# Substitutions in a minibinder against a bacterial aminotransferase domain protein

The target is a bacterial aminotransferase class I/class II large domain-containing protein, and the sequence used may be one domain of it.

Target sequence: MQREKVSKELKSLPLQVWRSAANFILFKPLETVDMSGNDLWKALFNDSVLVRDCSNWPNLTDCLRATIGTEQENNSFIDSLKAILG

The starting binder is a 71-residue helical minibinder: MSEEEEEEIEEIAKEIVSLLKEKYGFSEERAYEFLKWLVEESGPKESFLKEFLLKLAKPKFLHSQVSRFLQ

Modelled complex:
Amino acid sequence: MQREKVSKELKSLPLQVWRSAANFILFKPLETVDMSGNDLWKALFNDSVLVRDCSNWPNLTDCLRATIGTEQENNSFIDSLKAILG
Amino acid sequence: MSEEEEEEIEEIAKEIVSLLKEKYGFSEERAYEFLKWLVEESGPKESFLKEFLLKLAKPKFLHSQVSRFLQ
């Protein structure tokens, strides 16, 4: 339930979002966003939202991974993304 | 990373370990397990590690990450 809600919200933002069978969502900023994956990671960190920077993996340049948490944690994540990207 | 920056990072890490022991009852070993877990889970670049740990030392942020660790 929460995974579907978070995925839907992320898809409304300028992000590429991949489906996952686990309680993770993999995403990266679209090319139209003037931010690298690490830039986005730092902006989220500055808002006290912690995701994983996956850019060290092959074929995952600029990719981040969010763990689906409580509704409150997910809402904070979504709100921060909207503030950074909106 | 300079020797001075390494010393600063070690000092900040020791402060965090002290907080974990005093406020959350962690052993020193458990506190260092938490720090390793968090750094690996988030993946901060080496050049950003000092800033990452300085924010982690703040009470609200530390509490939220300890809660994640214990779940």

The target site has a hydrophobic patch formed by helical W41 and F45 and loop residue L50, with polar N38, S48, R52, D53 and S55 nearby. All structures and outcomes here come from computational prediction, and none is measured in a laboratory.

## Trial 1: F52T/K55Q

In binder helix 3, F52 rests on target W41, F45 and L50, while K55 contacts target F45 and hydrogen bonds to S48. With F52T/K55Q, predicted binding is greatly reduced, and the pair is discarded. The variant cannot be placed reliably on the target. A small polar threonine probably covers the patch poorly, although either substitution could be responsible.

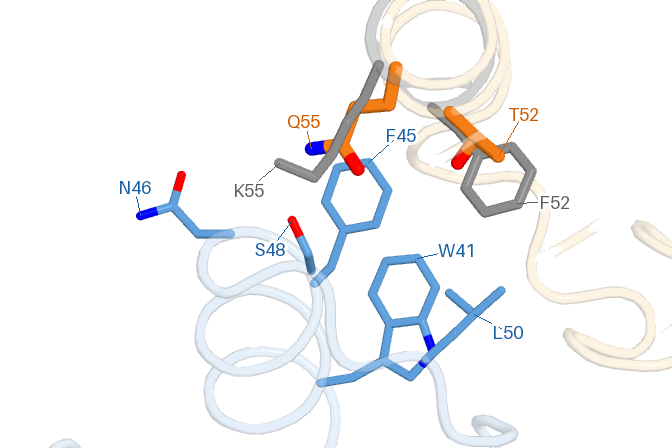
F52T/K55Q laid onto the earlier pose, with old side chains gray, new ones orange, and target W41, F45, N46, S48 and L50 blue. In every panel, a dashed line is a polar contact in that particular model; the text counts only contacts that most of the models share.

## Trial 2: P44V/K45P

Binder loop residues P44 and K45 touch target W41 and N38, respectively. P44V/K45P is expected to be a much weaker binder than the starting design and is dropped. No dependable binding mode emerges. Proline restricts the backbone, so shifting it by one position may distort the loop.

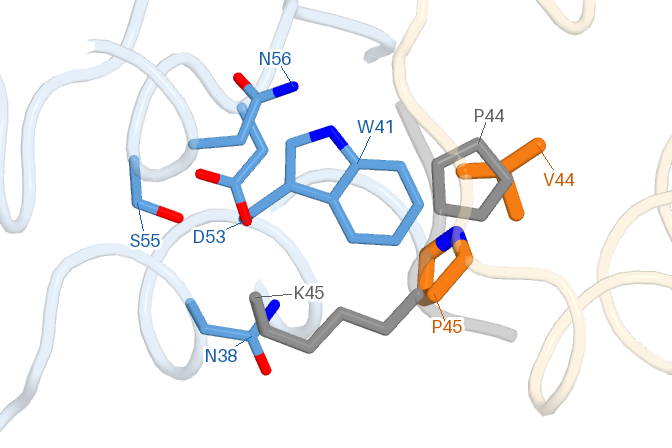
P44V/K45P with target N38, W41, D53, S55 and N56.

## Trial 3: F52L

F52L changes only the helix 3 ring that lies against target W41, F45 and L50. Predicted binding falls sharply, so the starting design stays. The modelled complex is too uncertain to give contacts, but the result suggests that hydrophobicity alone is insufficient here.

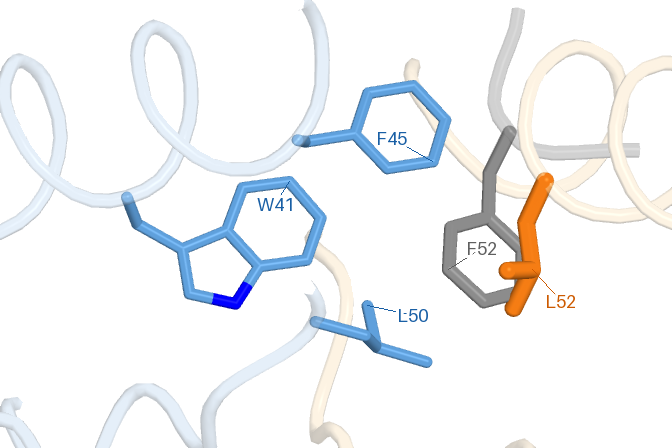
F52L with target W41, F45 and L50.

## Trial 4: L38Y/E51L

Binder L38, in helix 2, contacts target L50, and E51, in helix 3, grazes target F45. L38Y/E51L greatly reduces predicted binding and is not kept. The binder's placement becomes uncertain. Tyrosine may be too bulky beside target L50, but its effect cannot be separated from the loss of the glutamate.

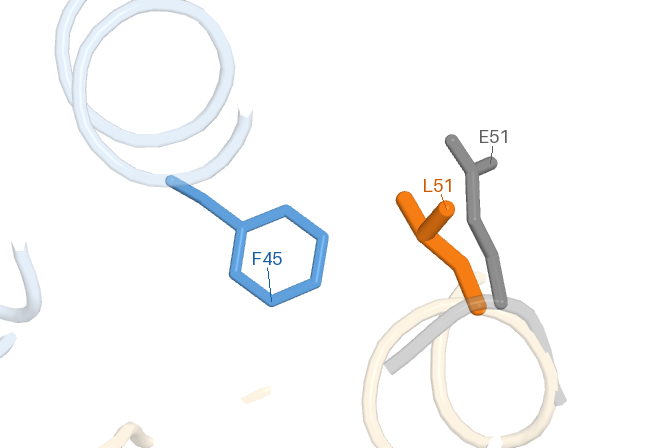
E51L laid onto the earlier pose, beside target F45.

## Trial 5: Q65F

Q65, in binder helix 4, makes only marginal contact with target L50. The Q65F variant is expected to be a weaker binder, and glutamine is retained. The new ring reaches target F45, S48 and L50, and binder E40 gains a backbone hydrogen bond to target R52. However, binder F52 leaves target L50, and hydrogen bonds from binder S42 to the target V51 backbone and from binder K55 to target S48 disappear. The ring seems to displace groups already using the patch.

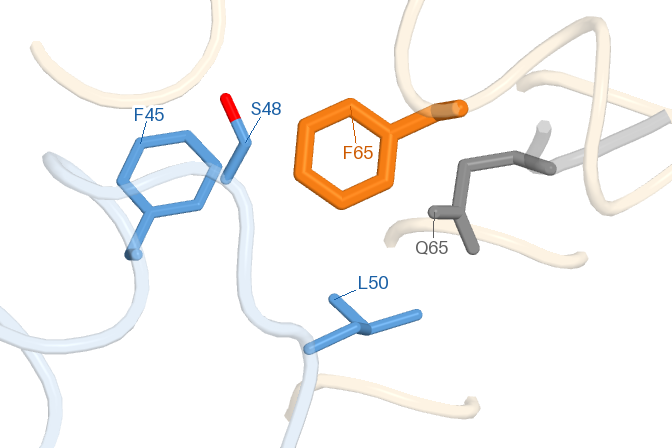
Q65F with target F45, S48 and L50.

## Trial 6: G43M

G43M adds a side chain in the binder loop, where glycine scarcely reaches target D53. Predicted binding is improved, making this the best design so far. Methionine lies against target R52, plausibly covering the nonpolar part of the arginine. This apparently outweighs losing the salt bridge from binder E41 to target R65 and the hydrogen bond from binder S42 to the target V51 backbone.

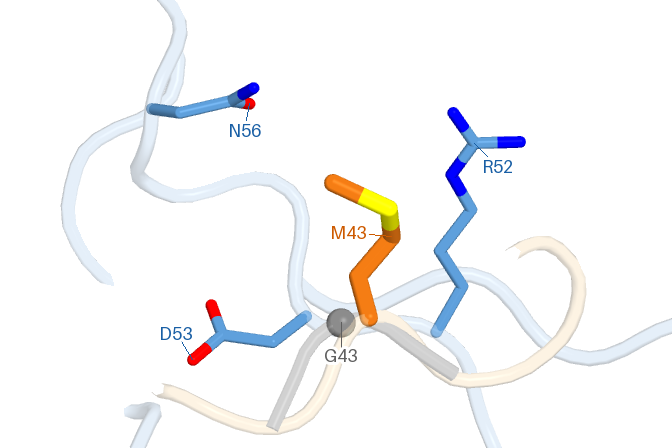
G43M with target R52, D53 and N56.

## Trial 7: F52L

With M43 in place, F52L again replaces the binder ring spanning target W41, F45 and L50. The result is expected to be a much weaker binder and is set aside. Leucine keeps target F45 and L50 but misses W41, and binder F61 loses target F45 and L50. Binder E51 now touches target F45, while K55 stops packing against target S48 and hydrogen bonds to the F45 backbone. The larger ring is probably needed to span the patch and seat its neighbours.

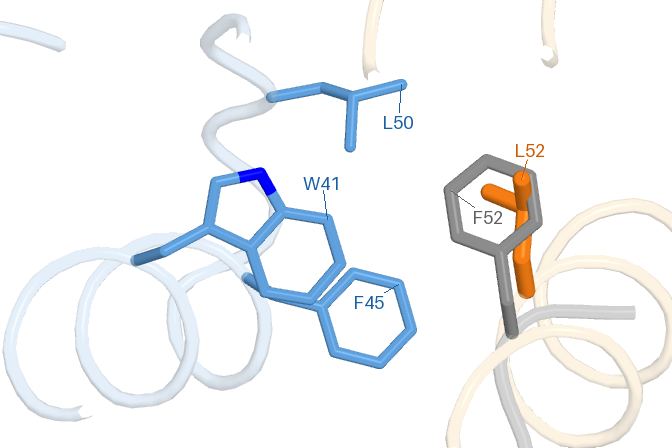
F52L beside target W41, F45 and L50.

## Trial 8: Y32R/K45R

Y32, in binder helix 2, has no consistent target contact. Binder loop residue K45 by now touches target N38, forms a salt bridge with D53 and hydrogen bonds to S55. Y32R/K45R improves predicted binding, and both substitutions are carried forward. R32 has no steady partner and R45 repeats the lysine's interactions, so the contacts do not explain the gain. Arginine's broad guanidinium group may suit target D53 and S55 better, but neither substitution is tested alone.

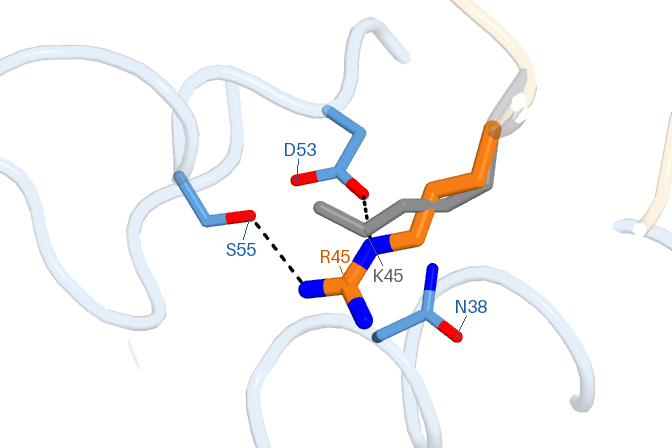
K45R with target N38, D53 and S55.

## Trial 9: L38P/R45M

L38P/R45M alters the binder's helix 2 contact with target L50 and its loop contact with target N38, D53 and S55. Predicted binding is far below that of the best design so far, and the pair is rejected. No reliable complex is obtained. Proline may disrupt the helix, and methionine cannot form the salt bridge, so both are plausible causes.

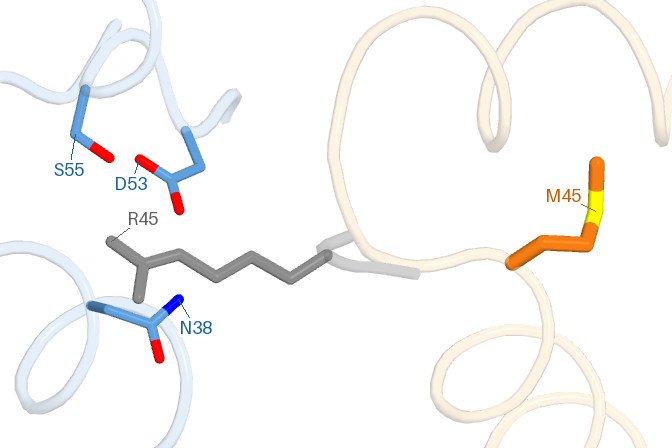
R45M laid onto the earlier pose, with target N38, D53 and S55.

## Trial 10: F61N

Binder F61, in helix 4, sits against target F45, S48 and L50. F61N is expected to be a much weaker binder, so phenylalanine stays. The variant has no well-defined position on the target, probably because a small amide cannot replace a ring over this largely nonpolar surface.

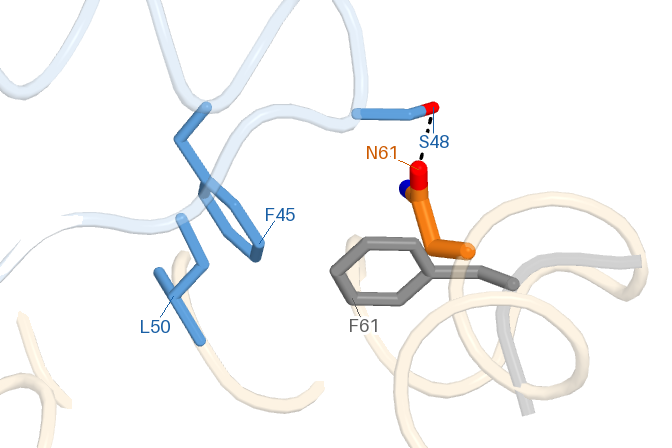
F61N with target F45, S48 and L50.

## Trial 11: R45N

R45N changes only the binder loop residue that engages target N38, D53 and S55. Predicted binding is greatly reduced, and arginine is kept. New contacts cannot be assigned with confidence. Asparagine is shorter and neutral, which suggests that reach, positive charge or both matter near target D53.

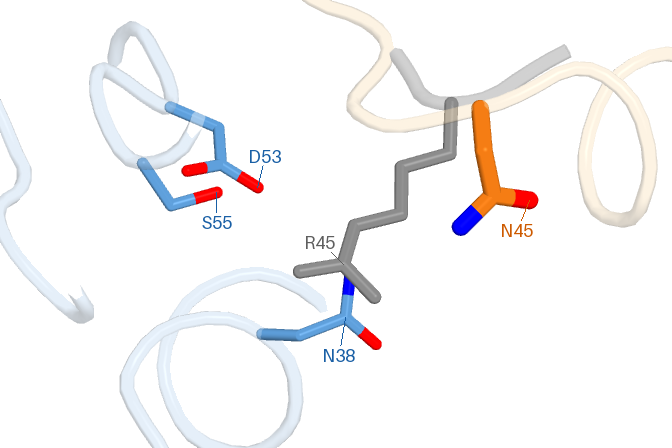
R45N with target N38, D53 and S55.

## Trial 12: F48V

In binder helix 3, F48 contacts target W41, K42 and F45. F48V reduces predicted binding and is not adopted. Valine reaches only W41. Binder S42 gains hydrogen bonds to target W41 and the V51 backbone but leaves L50, binder F61 loses target F45, and binder Q71 loses a hydrogen bond to target E73. The added bonds apparently do not compensate for the lost packing.

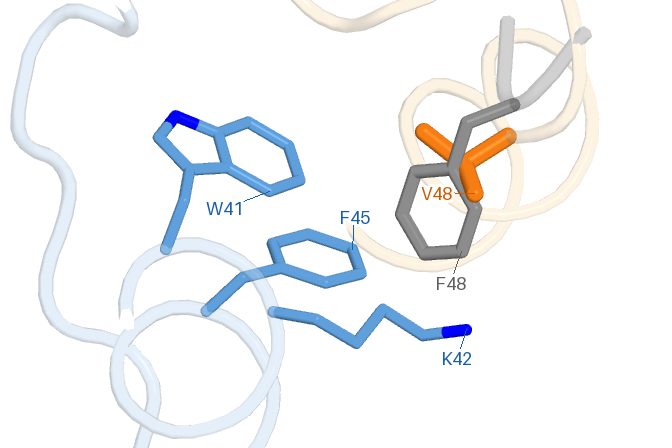
F48V with target W41, K42 and F45.

## Trial 13: S64L

S64, in binder helix 4, makes no persistent contact with the target. S64L is expected to be a stronger binder and becomes the best design so far. Leucine only brushes target S48, so the contacts explain little. Its greater helix propensity may steady the helix carrying binder F61.

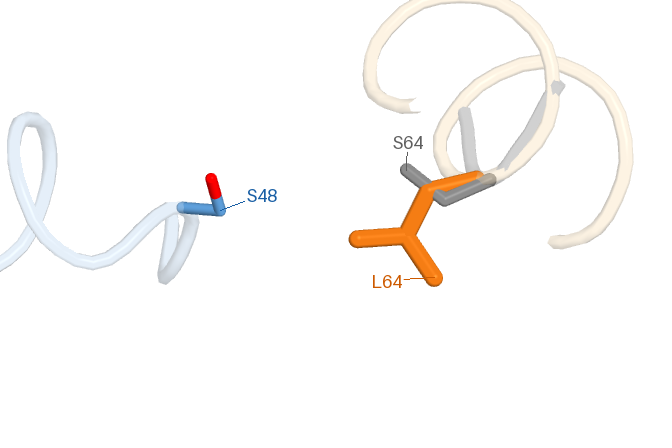
S64L with target S48.

## Trial 14: Q65K

Binder Q65, in helix 4, now rests against target L50. With Q65K, predicted binding drops steeply, and the substitution is discarded. The prediction gives no trustworthy arrangement of the two chains. A positive charge may be poorly tolerated next to the target leucine.

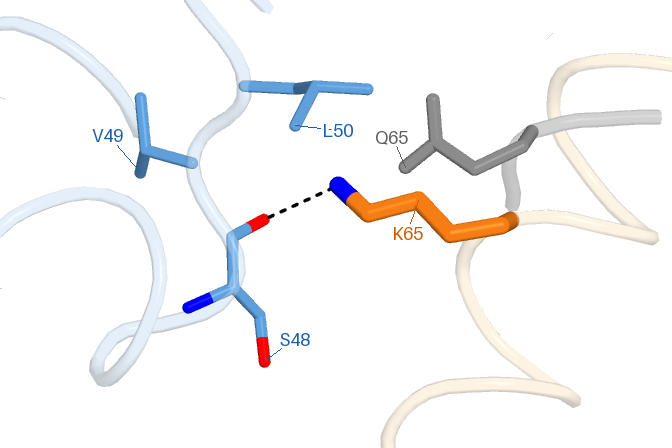
Q65K with target S48, V49 and L50.

## Trial 15: F52L/K55I

F52L/K55I replaces the helix 3 ring on target W41, F45 and L50, together with the lysine that touches target F45 and hydrogen bonds to S48. A much weaker binder is expected, and neither substitution is kept. The binding mode is unresolved. F52L alone could account for this, given its earlier results, although isoleucine also cannot supply the side-chain hydrogen bond.

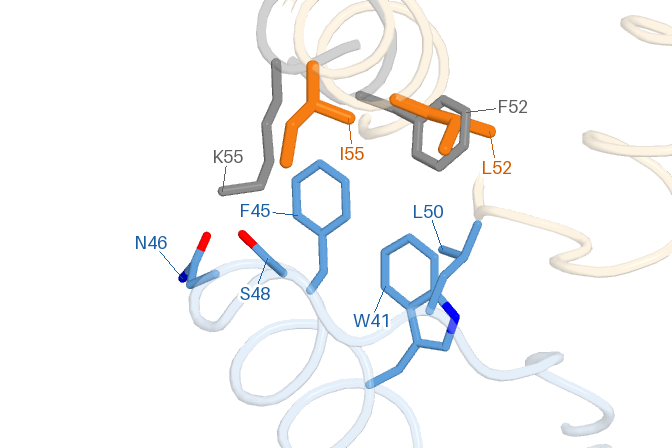
F52L/K55I with target W41, F45, N46, S48 and L50.

## Trial 16: F48Y/Q71N

Binder F48 contacts target W41, K42 and F45 from helix 3, while the terminal Q71 lightly touches target T70 and E73. Predicted binding is greatly reduced by F48Y/Q71N, and the pair is dropped. Tyrosine keeps the same partners and N71 has no steady contact, which hardly explains so large a loss. Burying the tyrosine hydroxyl may be costly, but Q71N could also contribute.

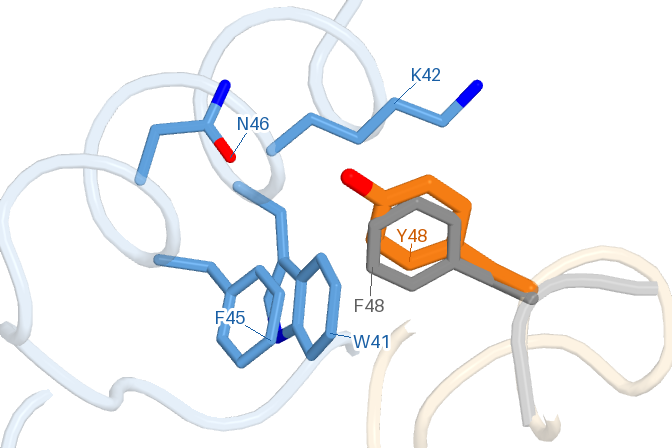
F48Y with target W41, K42, F45 and N46.

## Final design: Y32R/G43M/K45R/S64L

The overall best design comes from trial 13 and is expected to be a much stronger binder than the starting design, with a confidently predicted interface.

Final sequence: MSEEEEEEIEEIAKEIVSLLKEKYGFSEERAREFLKWLVEESMPRESFLKEFLLKLAKPKFLHLQVSRFLQ

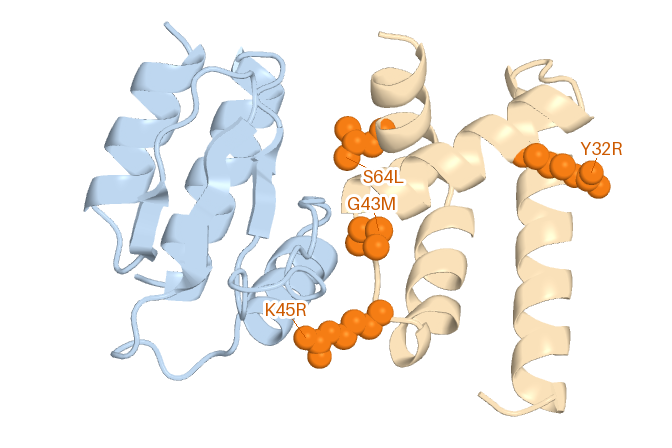
The final complex, with the target pale blue, the binder pale orange and the Y32R/G43M/K45R/S64L side chains as orange spheres.

## What this target wants from a binder

The predictions favor phenylalanines at binder positions 48, 52 and 61, which together cover target W41, F45 and L50. Around them, binder L38 and Q65 contact target L50, P44 meets target W41, K55 hydrogen bonds to target S48, and S42 pairs its backbone with that of target D53.

In the binder loop, they favor methionine at 43 against target R52 and a long, positive side chain at 45 for target D53 and S55. Leucine at binder position 64 helps despite little contact, while the gain from R32 and R45 is established only for the pair.

They disfavor smaller side chains at the three phenylalanine positions, asparagine at 45, and phenylalanine or lysine at 65. Proline at 38 or 45 and tyrosine at 38 or 48 also warrant caution, although each is tried only alongside another substitution.